Biochemist: The target is a DUF982 domain-containing protein from Xanthobacteraceae, or possibly one domain of it.

Target sequence: MKSIDISRHTDFRPQPVQIRVGSEDIEVRSLNCAIDLIRSLRHDRLGNYAEMLLVQLEAAREPEQQAKAWTAFRTWSTACGLDAQIARAA

Starting nanobody: QVQLVESGGGSVQPGESLRLSCQASGRISDFFLMAWYRQAPGKQRELVARIVGPSNPSYGDSAWGRFTISRDNTRNTVYLQMTSLNVEDTAVYYCNGVIADPDNLGSTENYWGRGTQVTVSS

This is the structural model for those sequences.
Amino acid sequence: MKSIDISRHTDFRPQPVQIRVGSEDIEVRSLNCAIDLIRSLRHDRLGNYAEMLLVQLEAAREPEQQAKAWTAFRTWSTACGLDAQIARAA
Amino acid sequence: QVQLVESGGGSVQPGESLRLSCQASGRISDFFLMAWYRQAPGKQRELVARIVGPSNPSYGDSAWGRFTISRDNTRNTVYLQMTSLNVEDTAVYYCNGVIADPDNLGSTENYWGRGTQVTVSS
Repeated sequence: MKSIDISRHTDFRPQPVQIRVGSEDIEVRSLNCAIDLIRSLRHDRLGNYAEMLLVQLEAAREPEQQAKAWTAFRTWSTACGLDAQIARAA
Repeated sequence: QVQLVESGGGSVQPGESLRLSCQASGRISDFFLMAWYRQAPGKQRELVARIVGPSNPSYGDSAWGRFTISRDNTRNTVYLQMTSLNVEDTAVYYCNGVIADPDNLGSTENYWGRGTQVTVSS
């Protein structure tokens, strides 16, 4: 395995979030995972908030920006009913 | 419509390796996740591996430590690299693609390939 993005992995370690999509429980443990998840959704159906969130996630380089982007991601996931606690109740 | 076509199956001896490929007729980037399942004679279909985007793979118990799933959007293909194969891995392997609409994440569209046979025998 080649090395991971050391700067992001070393400096920012958010609490993982469990997200339910259909019947799948998906662990999102990094900003890169959050970006990949949003980019994997049907892009022609993304709303303005999700588009802005993706831009924020991709631009976050400094720890403060990364923490803000993660908070925005968690807010988005809760608003969409994807919160780990709600998703796991099924 | 979207079609998934598996290839790379065949007959091998125990301990050998195979690489399965799954090519989509549509854009693979439209799939939220892609997965490999398998079904051996007399058994239920089981998850082997799945991947959300390029960085979030997970594996079923049967694949752990031996198989690797990967996704190549430029080639529009998902791979399953299988190593250390044994007789228990004999099965038809199916590619699965899932489309997730951000407006309705409780309901997904599932697409399945026709499968490719993997036979491990000495």

Structural biologist: All structures and outcomes here are computed predictions, not laboratory measurements.

Biochemist: Could L105W, numbering straight along the chain, tighten the nanobody's predicted hold?

Structural biologist: Leu105, in CDR3, makes a backbone hydrogen bond with target Gly22 and rests against Leu82. With tryptophan, the predicted hold is looser. No reliable pose emerges, but the indole may be too bulky here.

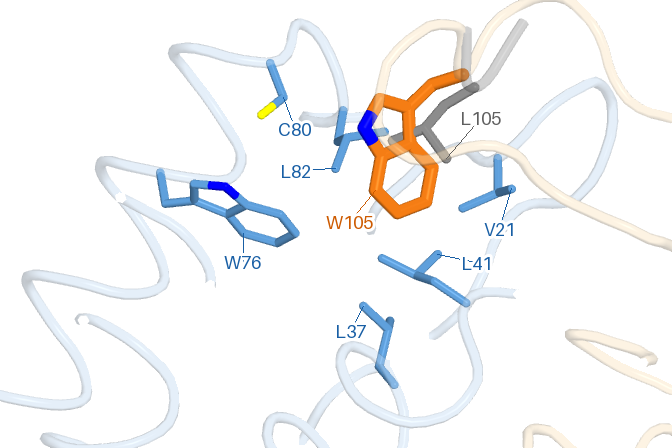
L105W near target Val21, Leu41 and Leu82, with the old side chain gray, the new one orange and target residues blue. These views use one predicted model apiece and draw its polar contacts as dashes; the text counts only contacts that most of the models share.

Biochemist: Is the D30S design predicted to bind worse than the running best?

Structural biologist: Asp30, in CDR1, only grazes target Ser40. The mutant is predicted to bind better and becomes the running best. Serine makes the same faint contact, so any benefit may come from shedding the charge.

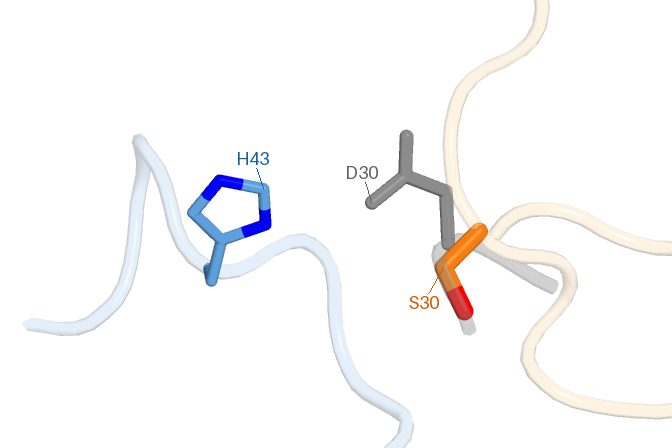
D30S beside target His43.

Biochemist: Is S30E predicted to be better, worse or the same?

Structural biologist: It replaces that serine at the edge of target Ser40, and comes out worse. The contact is unchanged, but both acids now trail serine, suggesting that negative charge is unwelcome here.

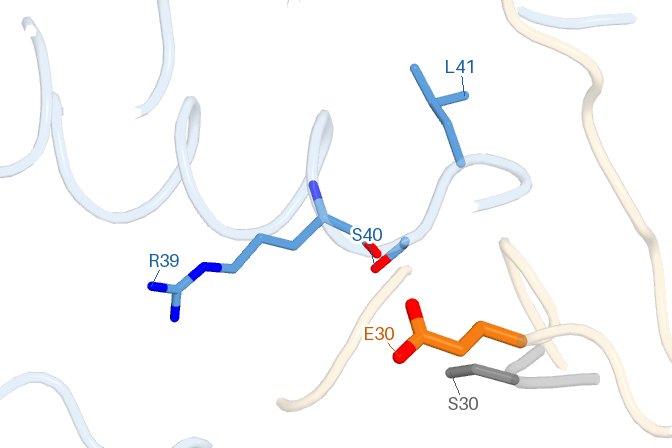
S30E with target Arg39, Ser40 and Leu41.

Biochemist: What is the net effect of L105V on modelled binding?

Structural biologist: This changes the leucine touching target Gly22 and Leu82, for a net loss. Valine keeps both contacts, so they don't explain it. Perhaps the shorter side chain fills the hydrophobic patch less well.

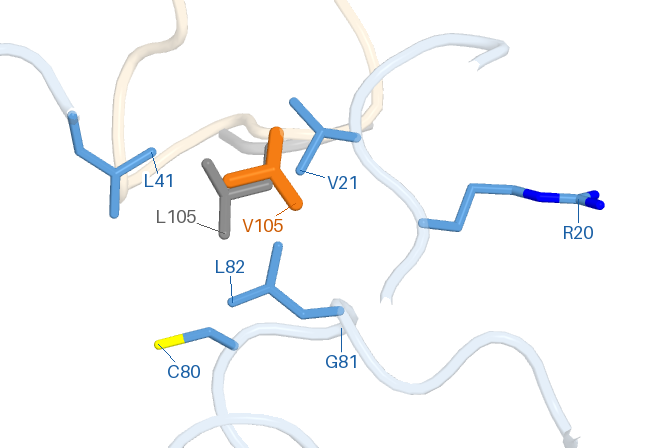
L105V near target Val21, Leu41 and Leu82.

Biochemist: Would S58L be expected to mature affinity?

Structural biologist: Ser58, in CDR2, has no lasting contact with the target. Predicted affinity improves, and Leu58 joins Ser30 in the running best. Leucine makes no lasting contact either, leaving the gain unexplained.

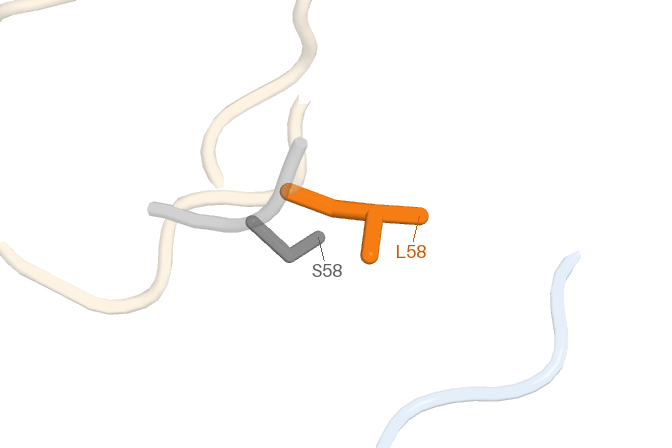
S58L, with no target residue close enough to draw.

Biochemist: Does F31N+D101S gain or lose predicted affinity?

Structural biologist: Phe31, in CDR1, brushes target Ser40, while Asp101, in CDR3, lies against target Arg45 and forms a salt bridge with it. The pair loses a great deal, and gives no trustworthy pose. Losing the charge pairing or the aromatic ring could be responsible; this design can't separate them.

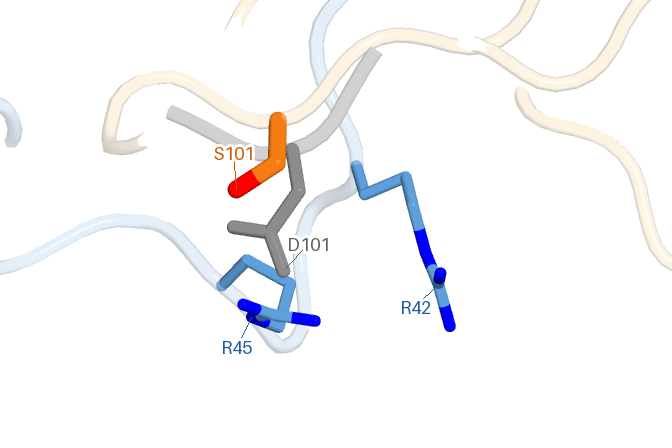
D101S with target Arg42 and Arg45.

Biochemist: Could F32I+P54Q give a tighter modelled hold?

Structural biologist: Phe32, in CDR1, nestles among target Val21, Ile26, Leu37, Ser40 and Leu41. Pro54, in CDR2, leans on target Asp36. The modelled hold is looser. Ile32 misses Ile26 and Ser40. Backbone hydrogen bonds link binder Gln54 and Ser55 to Asp36, and binder Leu105 reaches Leu41. Poorer hydrophobic filling may outweigh those additions, though either mutation could be at fault.

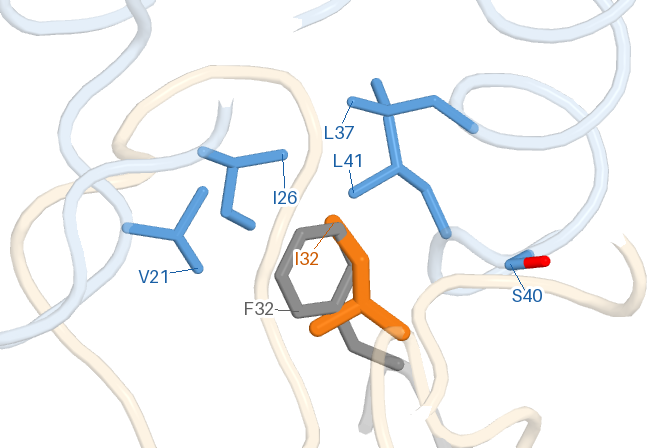
F32I among target Val21, Ile26, Leu37, Ser40 and Leu41.

Biochemist: Does G53S make a worse binder in the predictions?

Structural biologist: Gly53, in CDR2, just skims target Ser40, and yes, the mutant is predicted to bind worse. Serine skims Asp36 too, and CDR1 gains contacts with target Glu24, His43 and the Ser40 backbone. But binder Phe32 loses its packing against Ser40 and Leu41, and binder Thr108 leaves Val21. Even a small side chain seems to unseat the neighbouring loops.

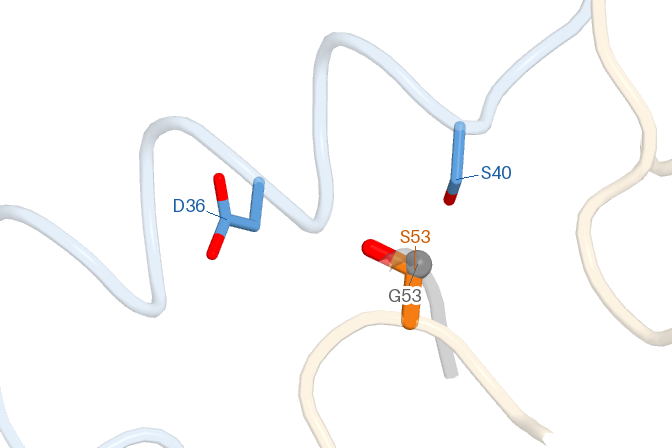
G53S with target Asp36 and Ser40.

Biochemist: How does G53M+G106Y compare in predicted binding?

Structural biologist: The glycines lightly touch the target, Gly53 at Ser40 and CDR3's Gly106 at Gly22. This design is far worse. Met53 presses on target Asp36 and Ser40, and Tyr106 hydrogen-bonds to the target's Gly81 backbone. Binder Phe32 again trades Ser40 and Leu41 for Glu24, while Pro54 slides from target Asp36 to Cys33. That suggests crowding at position 53, but the tyrosine may contribute.

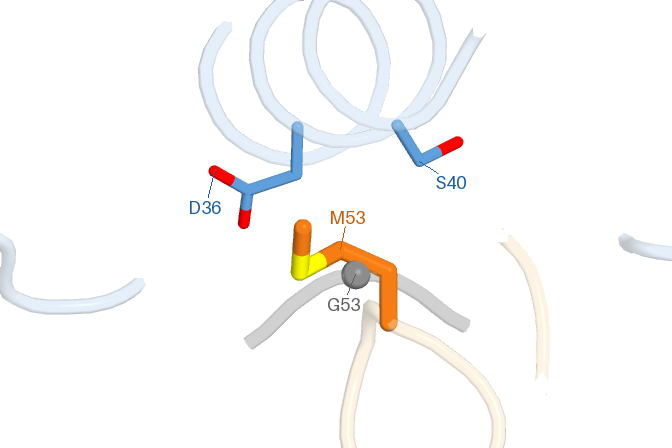
G53M with target Asp36 and Ser40.

Biochemist: What net effect is predicted for G53D?

Structural biologist: Replacing this glycine beside target Ser40 brings a large loss. The nanobody docks differently, with Asp53 merely brushing target Gly47. Repulsion from target Asp36 might add to the crowding. Every replacement here suggests that the original pose suits glycine.

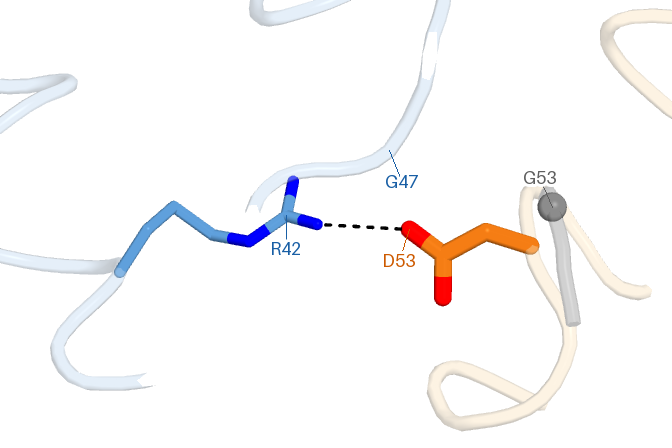
G53D with the two binders superimposed, showing target Arg42 and Gly47.

Biochemist: Would T108Y count as affinity-maturing in the predictions?

Structural biologist: Thr108, in CDR3, sits against target Val21. Tyrosine sharply erodes predicted affinity. The pose is too uncertain to read, but a large ring may not fit where threonine does.

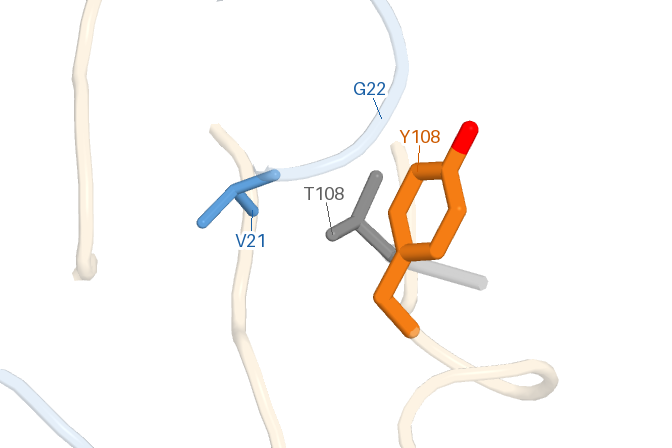
T108Y with target Val21 and Gly22.

Biochemist: Is N56E expected to gain or lose affinity?

Structural biologist: Asn56, in CDR2, hydrogen-bonds to the backbone of target Glu27. The mutant loses predicted affinity. Glu56 finds no stable partner, and binder Phe32 gives up packing on Ser40 and Leu41 while gaining a backbone bond with Ser40. Glutamate lacks asparagine's hydrogen-bond donor and brings charge toward an acidic stretch, either of which could hurt.

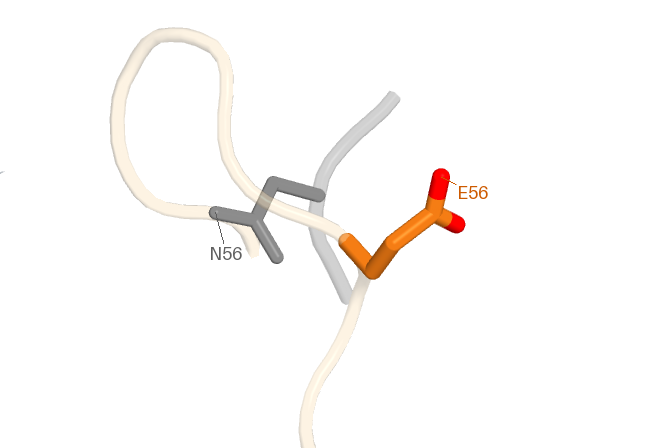
N56E with the two binders superimposed and no target residue close enough to draw.

Biochemist: Could I28L tighten the predicted hold?

Structural biologist: Ile28, in CDR1, makes no consistent target contact. The hold is predicted to loosen. Leucine doesn't engage the target either, so the contacts offer no reason; the loop's shape may depend on isoleucine.

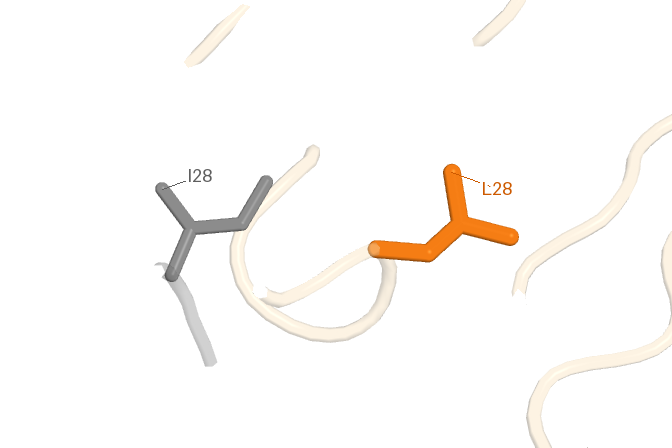
I28L with the two binders superimposed and no target residue close enough to draw.

Biochemist: Is L105Y modelled as worse than the running best?

Structural biologist: The leucine contacts target Gly22 and Leu82, and yes, tyrosine is modelled as worse. It lies against target Gly81 instead, losing both original contacts. With valine and tryptophan also behind, the site seems to prefer leucine's size and shape.

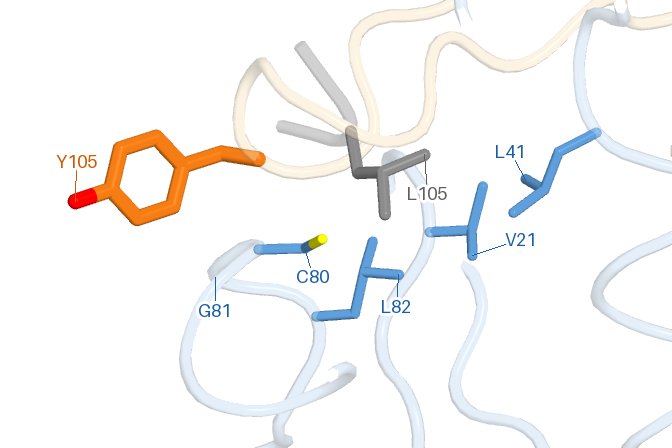
L105Y near target Cys80, Gly81 and Leu82.

Biochemist: Is predicted binding better, worse or the same with D101E?

Structural biologist: Asp101 pairs with target Arg45. The result is about the same, so aspartate stays. Glutamate packs against and salt-bridges both Arg42 and Arg45, and binder Leu105 picks up target Leu41. Extra salt bridges may add little when water competes for the charges.

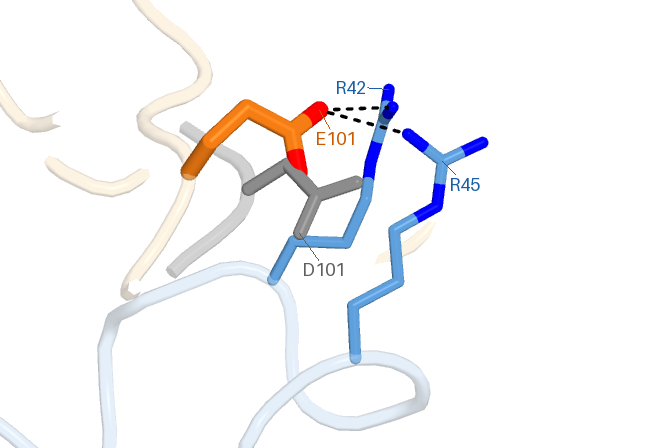
D101E with target Arg42 and Arg45.

Biochemist: What does A100Y do to modelled binding overall?

Structural biologist: Ala100, in CDR3, shares a backbone hydrogen bond with target Arg42. The mutation brings a large net loss and no dependable pose. A backbone held so close to the target plausibly leaves little room for a ring.

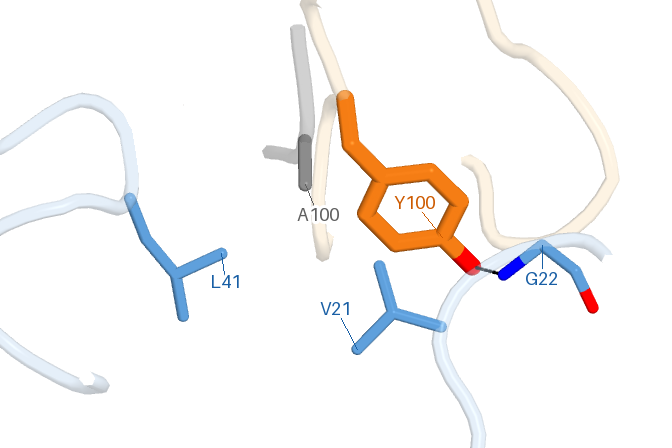
A100Y near target Val21, Gly22 and Leu41.

Biochemist: Would R50V mature predicted affinity?

Structural biologist: Arg50, in CDR2, forms a salt bridge with target Glu24. Predicted affinity falls steeply, and the binder can't be placed with confidence. Valine has neither the reach nor the charge to replace what is probably an anchor.

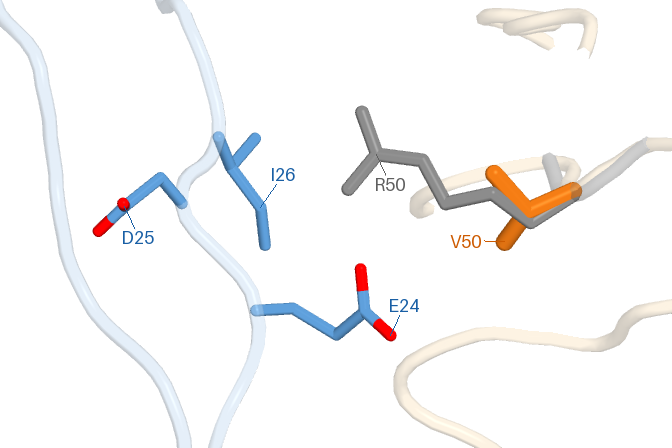
R50V laid onto the earlier design's pose, with target Glu24, Asp25 and Ile26.

Biochemist: Does I99M gain or lose affinity in the predictions?

Structural biologist: Ile99, in CDR3, rests on target Arg42. The mutant loses predicted affinity. Methionine keeps that contact, and binder Phe32 even gains a backbone bond with Ser40, so the contacts don't account for it. A stiffer, branched side chain may support the loop better.

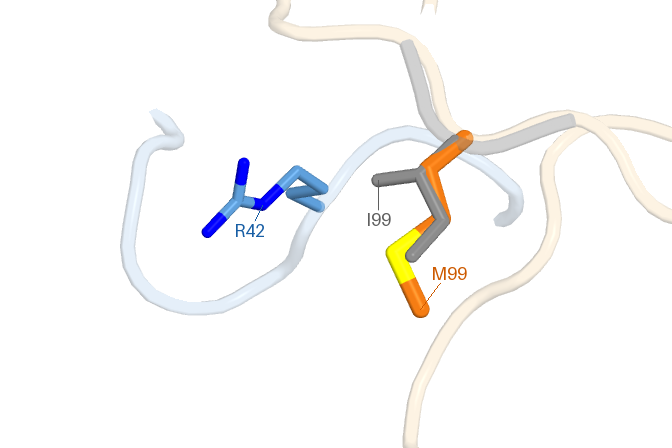
I99M with target Arg42.

Biochemist: Could P57I+P102I give a tighter predicted hold?

Structural biologist: Pro57, in CDR2, has no persistent target contact, while Pro102, in CDR3, lies against target Leu41, Arg45 and Leu46. The predicted hold is much tighter, and both mutations are kept.

Ile57 makes a backbone hydrogen bond with target Ile4 and packs against Ile6. Binder Ser55 also packs and backbone-bonds with Ile6, and framework Leu47 meets target Met1. Ile102 keeps only Leu41 of proline's partners but adds a backbone bond with Arg42, while binder Asp101 lets go of Arg45. Proline has no backbone NH, so each replacement frees a donor, which may allow strand-like pairing. Neither mutation can be credited alone.

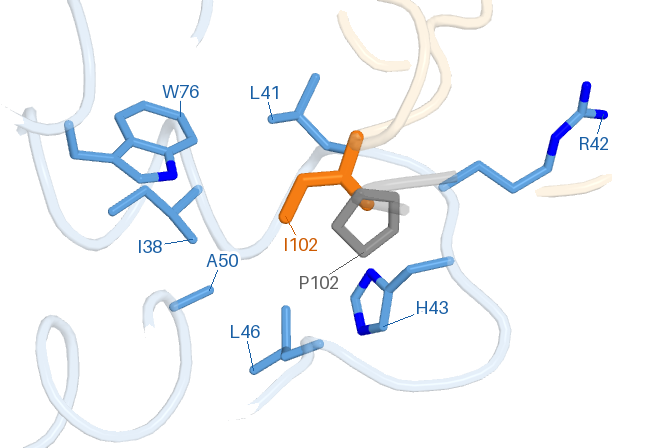
P102I among target Leu41, Arg42, His43 and Leu46.

Biochemist: Which design is best overall?

Structural biologist: D30S+S58L+P57I+P102I, predicted to bind far better than the start, with a confidently modelled interface.

Its sequence: QVQLVESGGGSVQPGESLRLSCQASGRISSFFLMAWYRQAPGKQRELVARIVGPSNILYGDSAWGRFTISRDNTRNTVYLQMTSLNVEDTAVYYCNGVIADIDNLGSTENYWGRGTQVTVSS

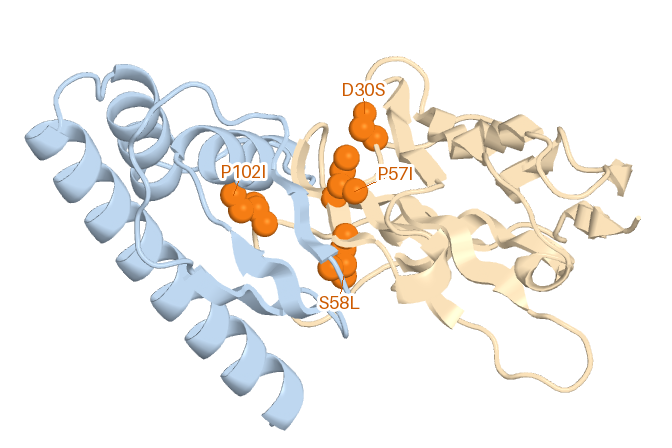
The whole final complex, with the target pale blue, the binder pale orange and side chains that differ from the start as orange spheres.

Biochemist: What does this target want from a binder?

Structural biologist: The predictions favor hydrophobic packing bordered by backbone pairing. Binder Phe32 covers the patch around target Val21, Ile26, Leu37 and Leu41, supported by aliphatic Ile102 and Leu105 and compact Thr108. Binder Ser55, Ile57 and Tyr59 pair with the target's N-terminal backbone at Ile6, Ile4 and Lys2, and Leu58 now touches Met1 and Ser3.

They also favor a long positive side chain at binder position 50 for target Glu24, and asparagine at 56 for the Glu27 backbone. Target Arg42 takes backbone bonds from binder Ala100 and Ile102, packing from Ile99, and salt bridges from Asp101 and Glu109.

The predictions argue for keeping Gly53 and Ile28, and for avoiding acids at 30 and 56, large rings at 100, 105 and 108, and prolines together at 57 and 102.